# Substitutions at the interface of an antibody Fv with a DUF2508 protein

Target, a DUF2508 domain-containing protein from Bacillota: MNKRKQNKYSMLTEGEKLLLAIQEIQTRLICARQGFEAATDEALVDSYIFEITALQKKYDFFLKTAKEMGLTMPFRKIG

Starting antibody Fv: VH: QVQLQESGPGLVKPSETLSLTCTVSGFSASQYHIHWVRQAPGKGLEWLGVIYGKRSVAYNTPFTSRLTISVDTSKNQFSLKLSSVTAADTAVYYCARGRGARFEHWGQGTLVTVSS VL: EIVLTQSPDFQSVTPKEKVTITCRASQSVFFFLHWYQQKPDQSPKLLIKHTSQTVSGIPSRFSGSGSGTDFTLTINSLEAEDAATYYCQQTFFLLTTFGQGTKLEIK

The two are predicted to dock like this:
């Protein structure tokens, strides 16, 4: 993260930081799901399953935290 | 031509183990994800689980203690075992080839009735 | 678990009419929503992938739309052979789930 992005990030509320983290996880999950659909190598498939599982657990936790804070979850269409 | 065909006994007694085979052709059993899906009479589709490659499995939550999915690549055969069956396990059982979990090819299905 | 709720459960339809079936997800599945057709005594058949992408061999009268939590399957000019049960499926979460199904019958 360059200096300018770091300074902008530090000015956000805790709720805004959480929503950005959720969006990052969403992007990573979408990419991993697409890679999983294309993979045929056993080791690569296993790698995607572990990645997706970990991301889904973090996603579920952050969604729960946002709900407890009363935040509205933005839906963003990818592509 | 991609083909999948389920086989096994049509009748299984309660408390016993349901055992099915899915024989595949037109592709290598080691290169695709094979899923099992069932459908109780007059009901909707229920995903059971998947095998990726030789040993990587994921099972739907209600079945984790009773379900085993495996593959014998030398025979191009996938197997499903569901233990401790009851009448609620009566269904048509399908094997399906997925891209991830999207099912582009399905077997014809085999009816398994659980009854005394 | 992600619950997919289809509407309607059942619809009696006239040939050549436009038919819409909806699928609502309990939380966002983005575009990872697919549609299947199952005719009586047959295996399911993939109709639409990734919300709106066509599948080879499927008539152009079938189309899909939506995103996130709300999705629609449309049959623009119904034919008698389209009498079937239709299912939506989400694949965004590792444990894939299906909607309960929508049965179409011809009047």
């Amino acid at each position: 993260m360059n200096k300018r992005k770091q300074n902008k990030y530090s000015m956000l509320t805790e709720g805004e930081k959480l929503l950005l983290a959720i969006q990052e996880i969403q992007t990573r999950l979408i990419c991993a799901r697409q890679g999983f659909e294309a993979a045929t190598d056993e080791a690569l498939v296993d790698s995607y399953i572990f990645e997706i599982t970990a991301l889904q657990k973090k996603y579920d936790f952050f969604l729960k935290t946002a709900k407890e804070m009363g935040l509205t979850m933005p839906f963003r269409k990818i592509g | 031509q991609v083909q999948l065909q389920e086989s096994g006994p049509g009748l299984v007694k309660p408390s016993e183990t349901l055992s099915l085979t899915c024989t595949v052709s037109g592709f290598s059993a080691s290169q695709y994800h094979i899923h099992w899906v069932r459908q109780a009479p007059g009901k909707g589709l229920e995903w059971l689980g998947v095998i990726y490659g030789k040993r990587s499995v994921a099972y739907n939550t209600p079945f984790t203690s009773r379900l085993t999915i495996s593959v014998d690549t030398s025979k191009n055969q996938f197997s499903l075992k569901l233990s401790s069956v009851t009448a609620a396990d009566t269904a048509v059982y399908y094997c399906a080839r997925g891209r991830g979990a999207r099912f582009e090819h399905w077997g014809q299905g085999t009816l398994v009735t659980v009854s005394s | 678990e992600i619950v997919l709720t289809q509407s309607p459960d059942f619809q009696s339809v006239t040939p050549k009419e436009k038919v819409t079936i909806t699928c609502r997800a309990s939380q966002s599945v983005f575009f990872f929503l697919h549609w299947y057709q199952q005719k009586p005594d047959q295996s399911p058949k993939l109709l639409i992938k990734h919300t709106s992408q066509t599948v080879s061999g499927i008539p152009s009268r079938f189309s899909g739309s939506g995103s996130g939590t709300d999705f629609t399957l449309t049959i623009n000019s119904l034919e008698a052979e389209d009498a079937a049960t239709y299912y939506c499926q989400q694949t965004f979460f590792l444990l894939t789930t299906f909607g309960q199904g929508t049965k179409l019958e011809i009047k």

The site was mostly helical. The light chain covered a patch around target Leu29, Ile30 and Arg33, while the heavy chain met the hydrophobic Phe36, Val45 and Ile49 and the neighbouring acids Glu42 and Asp46. Both chains reached Glu37.

Antibody residues carry the prefix H: (heavy) or L: (light), and unprefixed residues belong to the target. Numbering is sequential along each chain. All structures and binding outcomes were computed, and none was tested by experiment. Each variant was made from the running best, initially the starting design.

## The light-chain aromatics and CDR-H2

Variant 1 combined L:Ser28 to Arg, L:Phe31 to Tyr, L:Phe32 to Leu and L:Leu94 to Asp. The serine had grazed Phe75, both phenylalanines had covered Ile30, and L:Phe32 had also met Arg33 and Gln34. L:Leu94 had formed a backbone hydrogen bond to Gln56. The variant was predicted to bind more weakly and gave no reliable pose. Lost aromatic surface or a poorly accommodated charge may have contributed.

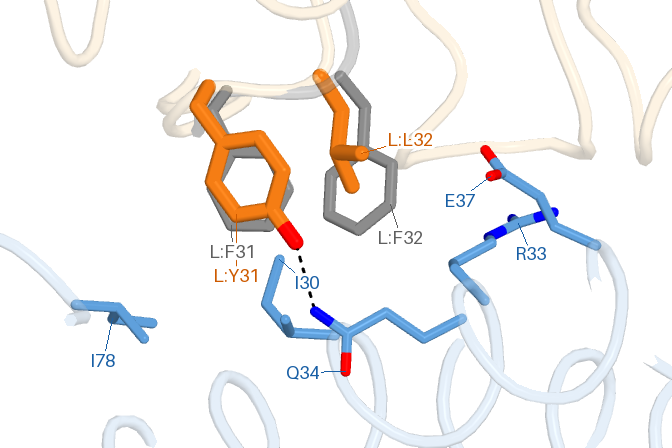
L:Phe32 to Leu and L:Phe31 to Tyr near Ile30, Arg33 and Gln34, with old side chains gray, new ones orange and target residues blue. These views use one predicted model apiece and draw its polar contacts as dashes; the discussion ignores those that don't recur across predictions.

Variant 2 changed only H:Ser56 to Ile, replacing a hydrogen-bond partner of Asp46. Predicted binding was essentially unchanged, and the substitution was not kept. Isoleucine found no lasting contact, while H:Arg99 settled against Glu37 and L:Phe93 left Tyr59. The serine's hydrogen bond therefore seemed dispensable, or easily compensated.

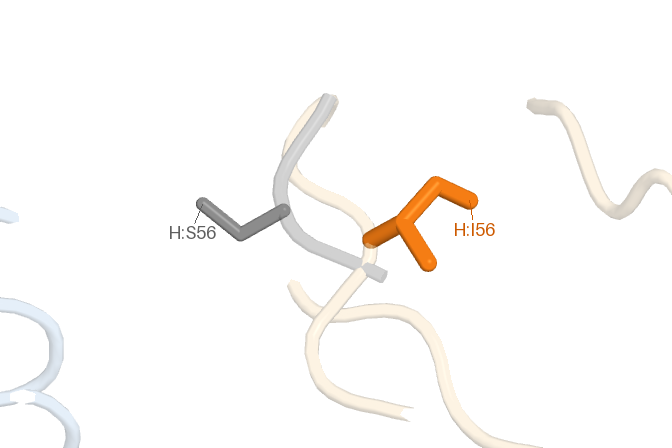
H:Ser56 to Ile, with the old binder superimposed on the new pose and no target residue near enough to draw.

Variant 3 paired H:Tyr52 to Pro with L:Phe30 to Tyr. The tyrosine had rested on Phe36, Val45 and Ile49, and the phenylalanine on Gln26 and Ile30. The pair came out behind in the prediction, with its placement uncertain. Proline removes the ring and constrains the backbone, making it the likelier cause, although neither substitution was tried alone.

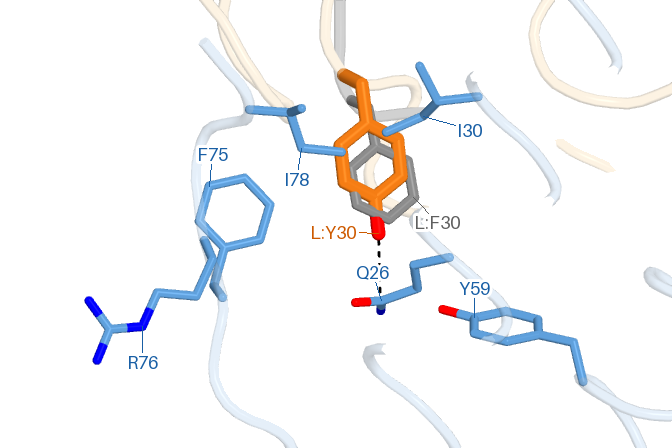
L:Phe30 to Tyr beside Gln26, Ile30, Tyr59 and Phe75.

Variant 4 introduced L:Phe92 to Arg and L:Phe93 to Tyr in CDR-L3. L:Phe92 had contacted Leu29 and made a backbone hydrogen bond to Gln56, while L:Phe93 had leaned on Tyr59. By the model, this variant was far less likely to bind. No dependable pose emerged, but arginine plausibly suited neither the nonpolar Leu29 nor the positive Arg33 nearby.

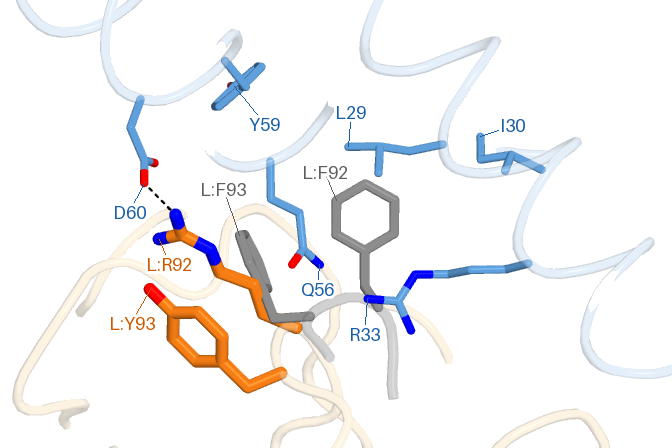
L:Phe92 to Arg and L:Phe93 to Tyr near Leu29, Arg33, Gln56 and Tyr59.

Variant 5 carried L:Phe32 to Met alone, where the ring had spanned Ile30, Arg33 and Gln34. Weaker binding was predicted. Methionine still reached Ile30 and Arg33 but lost Gln34, suggesting that a flexible chain covered this helical surface less well than a flat, rigid ring.

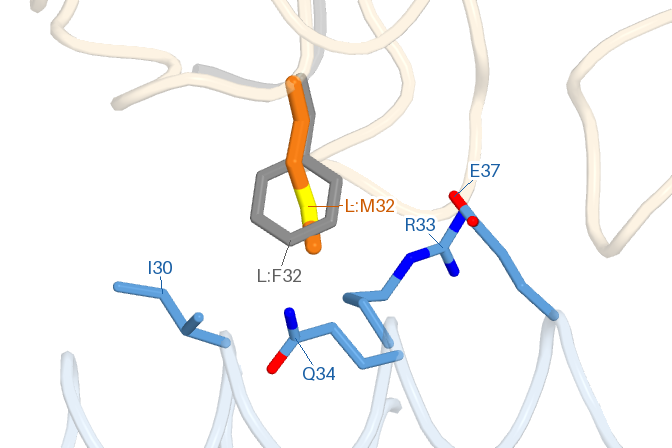
L:Phe32 to Met against Ile30, Arg33 and Gln34.

## The surface around Arg33 and Glu37

Variant 6 combined H:Arg102 to Leu, L:Ser28 to Asn, L:Phe32 to Met and L:Phe92 to Arg. H:Arg102 had formed a salt bridge with Glu37, and L:Ser28 had brushed Phe75. L:Phe32 had covered Ile30, Arg33 and Gln34, and L:Phe92 had engaged Leu29 and Gln56. The variant fell far behind in the prediction and could not be placed reliably. Removing the charge pair probably compounded the loss of the rings.

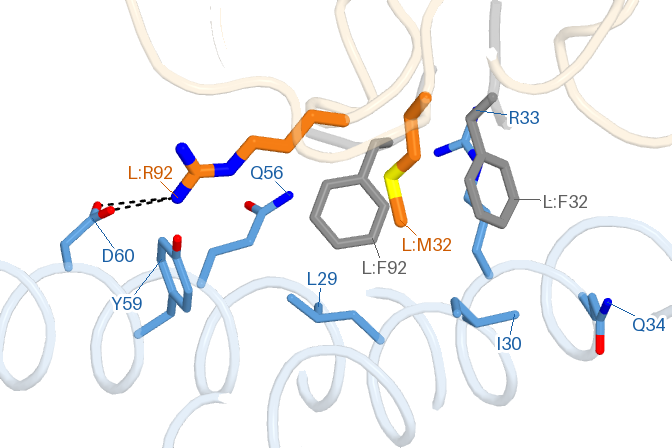
L:Phe92 to Arg and L:Phe32 to Met near Leu29, Ile30, Arg33 and Gln34.

Variant 7 comprised H:Arg55 to Tyr, H:Arg99 to Tyr, L:Phe32 to Trp and L:His50 to Leu. H:Arg55 had only skimmed Glu42, as H:Arg99 had Glu37 and Ala38. L:Phe32 had lain across Ile30, Arg33 and Gln34, and L:His50 had hydrogen-bonded to Glu37. The model rated this design less likely to bind.

L:Trp32 kept the old contacts and added a hydrogen bond to Glu37, whose backbone also bonded to H:Tyr99. However, H:Tyr55 and L:Leu50 had no stable partners, L:Phe31 left Ile30, and H:His33 left Val45. The new bonds apparently did not repay the loss of the histidine's bond and the hydrophobic packing.

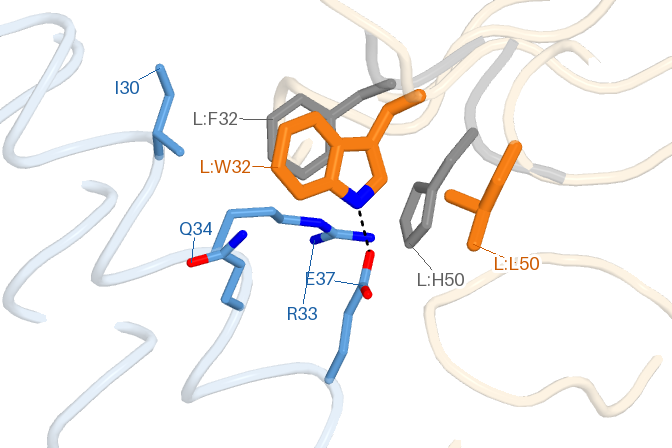
L:Phe32 to Trp and L:His50 to Leu beside Ile30, Arg33, Gln34 and Glu37.

Variant 8 brought together H:Ser56 to Arg, H:Ala101 to Gln, L:Phe92 to Trp and L:Phe93 to Thr. The serine had bonded to Asp46, and the alanine had lacked a consistent contact. L:Phe92 had met Leu29 and Gln56, and L:Phe93 had met Tyr59. This variant was predicted to bind more tightly and became the running best.

H:Arg56 formed a salt bridge with Asp46, H:Gln101 hydrogen-bonded to Arg33, and L:Trp92 covered both Leu29 and Ile30. L:Thr93 made only marginal contact, but L:Leu94 now nestled against Phe36 and Ile52, while H:His33 eased off Val45. Charge pairing and broader hydrophobic coverage were plausible reasons, though no single substitution could be credited.

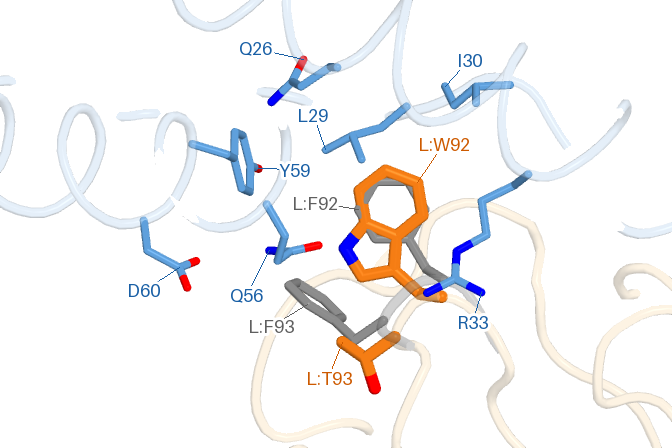
L:Phe92 to Trp and L:Phe93 to Thr near Leu29, Ile30, Arg33, Gln56 and Tyr59.

## CDR-L3 and the middle of the site

Variant 9 changed L:Leu94 to Trp, at the contact with Phe36 and Ile52. It came out behind the running best in the prediction. Tryptophan lay on Ile49 and Ile52, and Val45 exchanged H:Tyr52 for H:His33 as a partner. These shifts did not clearly explain the result, though the indole may have been too bulky for the space.

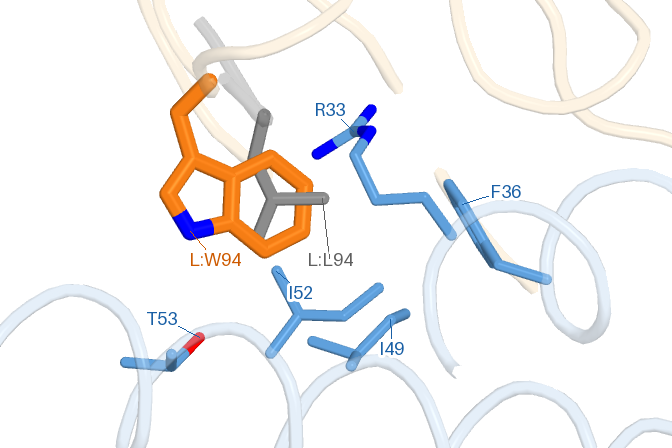
L:Leu94 to Trp among Phe36, Ile49 and Ile52.

Variant 10 combined H:His33 to Phe, H:Gly100 to Leu, L:Phe32 to Trp and L:Thr51 to Ile. The histidine had lightly contacted Ala39 and Val45, and the glycine Phe36 and Glu37. L:Phe32 had covered Ile30, Arg33 and Gln34, whereas L:Thr51 had no regular partner. Much weaker binding was predicted, and the pose was unresolved. Every replacement added bulk, so crowding was a possible cause.

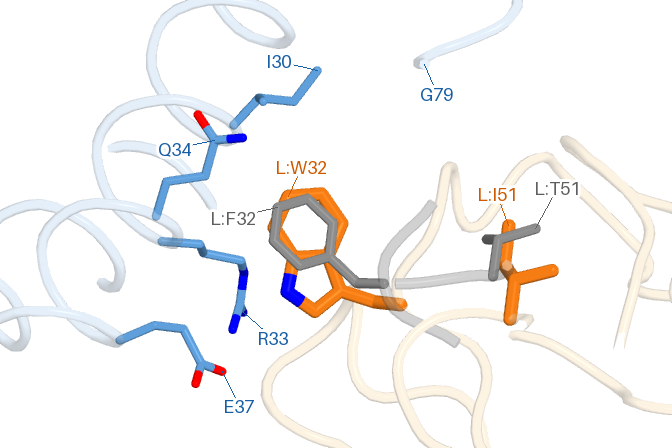
L:Phe32 to Trp and L:Thr51 to Ile with Ile30, Arg33, Gln34 and Glu37.

Variant 11 contained H:Gln31 to Leu, H:Gly53 to Thr, L:Thr93 to Tyr and L:Leu94 to Asp. H:Gln31 had just reached Thr40, H:Gly53 had grazed Glu42, and L:Thr93 had brushed Arg33 and Gln56. L:Leu94 had sat against Phe36 and Ile52. Binding became far less likely by the model, which found no convincing pose. As in variant 1, aspartate was a suspect, since burying a carboxylate against nonpolar side chains is costly.

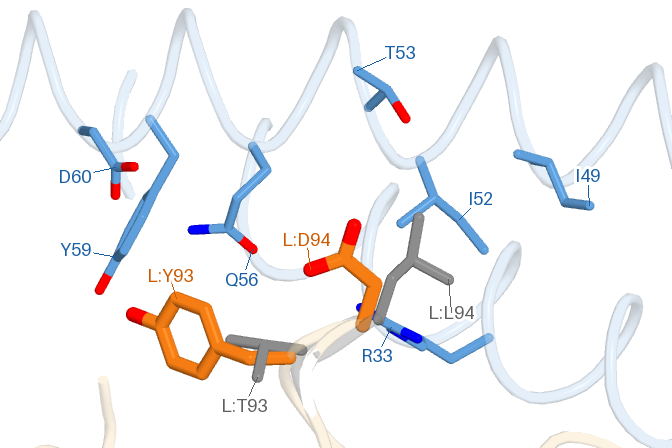
L:Leu94 to Asp and L:Thr93 to Tyr near Arg33, Ile49, Ile52 and Gln56.

Variant 12 paired H:Lys54 to Tyr with L:Trp92 to Val. The lysine had been at the fringe of Glu42, and the tryptophan had covered Leu29 and Ile30. The pair was predicted to bind more weakly. H:Tyr54 remained peripheral, while L:Val92 only skimmed Arg33 and Gln56. Valine was probably too short to reach the hydrophobic patch.

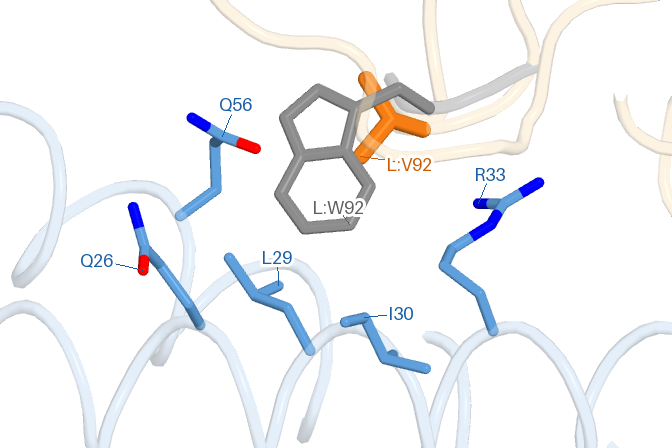
L:Trp92 to Val beside Leu29, Ile30, Arg33 and Gln56.

Variant 13 joined H:Arg99 to Tyr with L:Leu94 to Trp. The arginine had made glancing contact with Glu37, and the leucine had rested on Phe36 and Ile52. The prediction put this variant far behind. H:Tyr99 stayed marginal, although L:Trp94 contacted Phe36, Ile49 and Ile52 and hydrogen-bonded to Thr53. The contacts did not explain the drop, but both designs with this tryptophan had now fared worse.

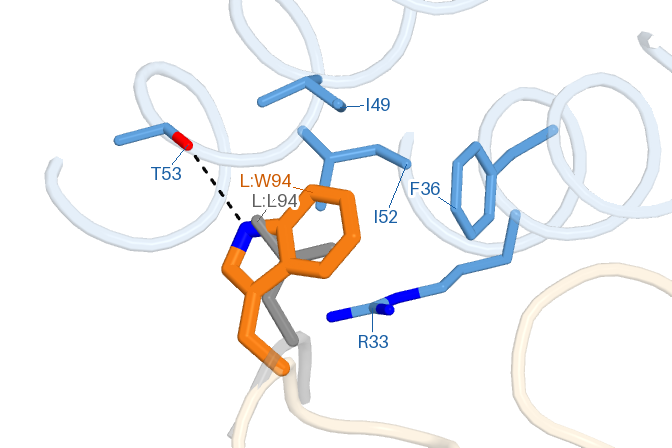
L:Leu94 to Trp with Phe36, Ile49, Ile52 and Thr53.

## The heavy chain at Glu42, Val45 and Asp46

Variant 14 changed only H:Gly53 to Leu, where glycine had scarcely reached Glu42. It came out ahead in the prediction and replaced variant 8 as the running best. Leucine settled on Val45, which also regained H:His33 and lost H:Tyr52. In addition, H:Arg56 reached Phe50 and L:Phe31 reached Gln34. The side chain probably filled vacant space over Val45. The smaller, more polar threonine of variant 11 had not been tested in isolation.

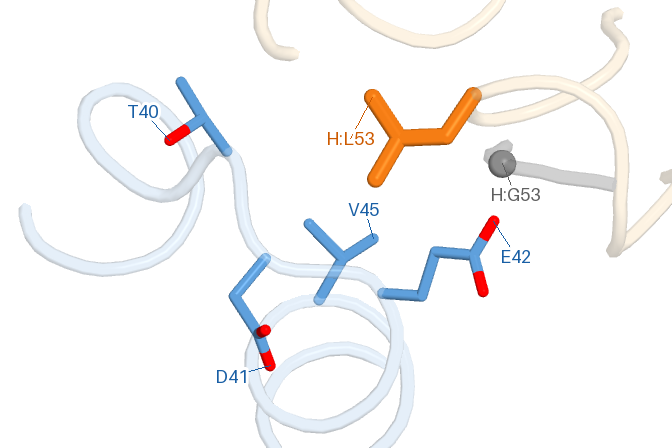
H:Gly53 to Leu near Thr40, Glu42 and Val45.

Variant 15 combined H:His33 to Asn, H:Tyr52 to Ala, H:Arg102 to Ile and L:Phe31 to Gly. H:His33 had contacted Val45, and H:Tyr52 had covered Phe36 and Ile49. H:Arg102 had paired with Glu37, and L:Phe31 had lain on Ile30 and Gln34. The variant was predicted to bind far more weakly.

H:Asn33 and H:Ala52 hardly reached Val45, L:Gly31 lost contact, and H:Ile102 touched Glu37 without balancing its charge. H:Leu53 slid from Val45 to Ala43 and Asp46, while H:Arg56 left Ile49 and L:Phe30 left Ile30. Losing the rings and the salt bridge together appeared to loosen both chains.

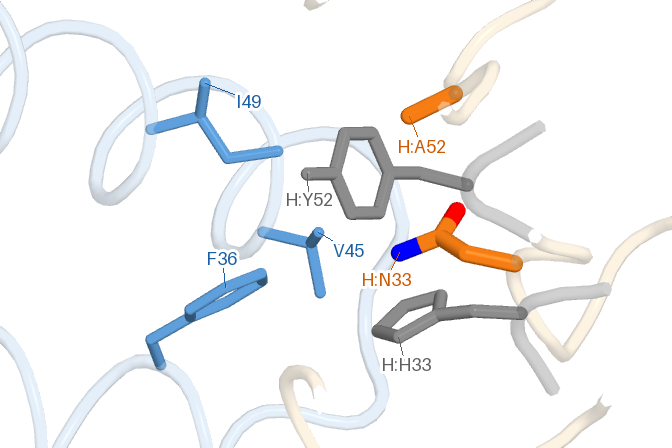
H:Tyr52 to Ala and H:His33 to Asn beside Phe36, Val45 and Ile49.

Variant 16 introduced H:Lys54 to Ser and H:Arg99 to Ser. The lysine had no persistent contact in the running best, and the arginine had only brushed Glu37 and Thr40. Tighter binding was predicted, and both substitutions were kept. H:Ser54 lay against Glu42 and hydrogen-bonded to Asp46, H:Ser99 remained peripheral, and L:Leu94 left Phe36. A short, well-placed hydroxyl may have served better than a mobile charge, although the two substitutions were not separated.

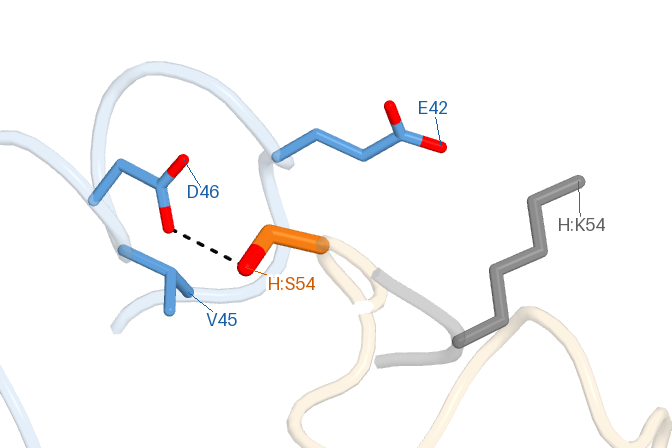
H:Lys54 to Ser near Glu42, Val45 and Asp46, with the old binder superimposed on the new pose.

## The whole interface

Variant 16 was the overall best, with a confidently modelled interface and much tighter predicted binding than the start. It carried H:Arg56, H:Gln101, L:Trp92 and L:Thr93 from variant 8, H:Leu53 from variant 14, and its own H:Ser54 and H:Ser99. In this complex, H:Gln101 rested on Phe36.

Final sequence: VH: QVQLQESGPGLVKPSETLSLTCTVSGFSASQYHIHWVRQAPGKGLEWLGVIYLSRRVAYNTPFTSRLTISVDTSKNQFSLKLSSVTAADTAVYYCARGSGQRFEHWGQGTLVTVSS VL: EIVLTQSPDFQSVTPKEKVTITCRASQSVFFFLHWYQQKPDQSPKLLIKHTSQTVSGIPSRFSGSGSGTDFTLTINSLEAEDAATYYCQQTWTLLTTFGQGTKLEIK

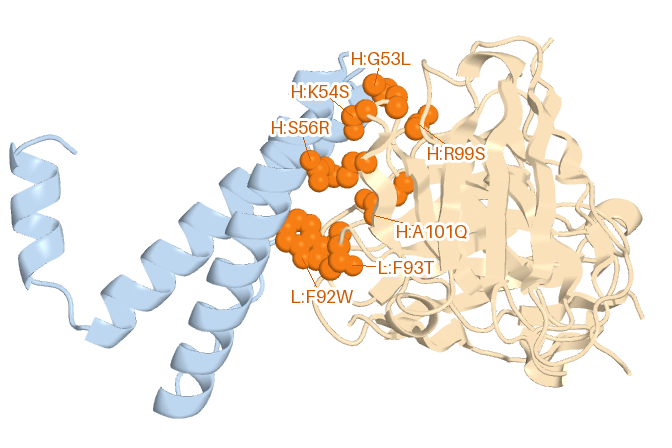
The final complex, with the target pale blue, the binder pale orange and side chains that differ from the start as orange spheres.

The predictions favored broad aromatic coverage of the target helix from Gln26 to Gln34, supplied by L:Phe30, L:Phe31, L:Phe32 and L:Trp92. They also favored H:Tyr52 on Phe36 and Ile49, H:His33 and the aliphatic H:Leu53 on Val45, and a medium-sized hydrophobic residue, L:Leu94, on Ile52. The target's acids were best matched by donors and positive charges that reached them: H:Arg102 and L:His50 at Glu37, and H:Ser54 and H:Arg56 at Asp46.

Single substitutions argued against methionine at L:32 and tryptophan at L:94. Less directly, combined substitutions argued against charge at L:92 or L:94, a small residue at L:92, leucine or tryptophan at L:32, and removal of H:Tyr52 or the partners of Glu37. Added contacts did not by themselves improve predicted binding, and larger side chains seemed to help only where there was room for them.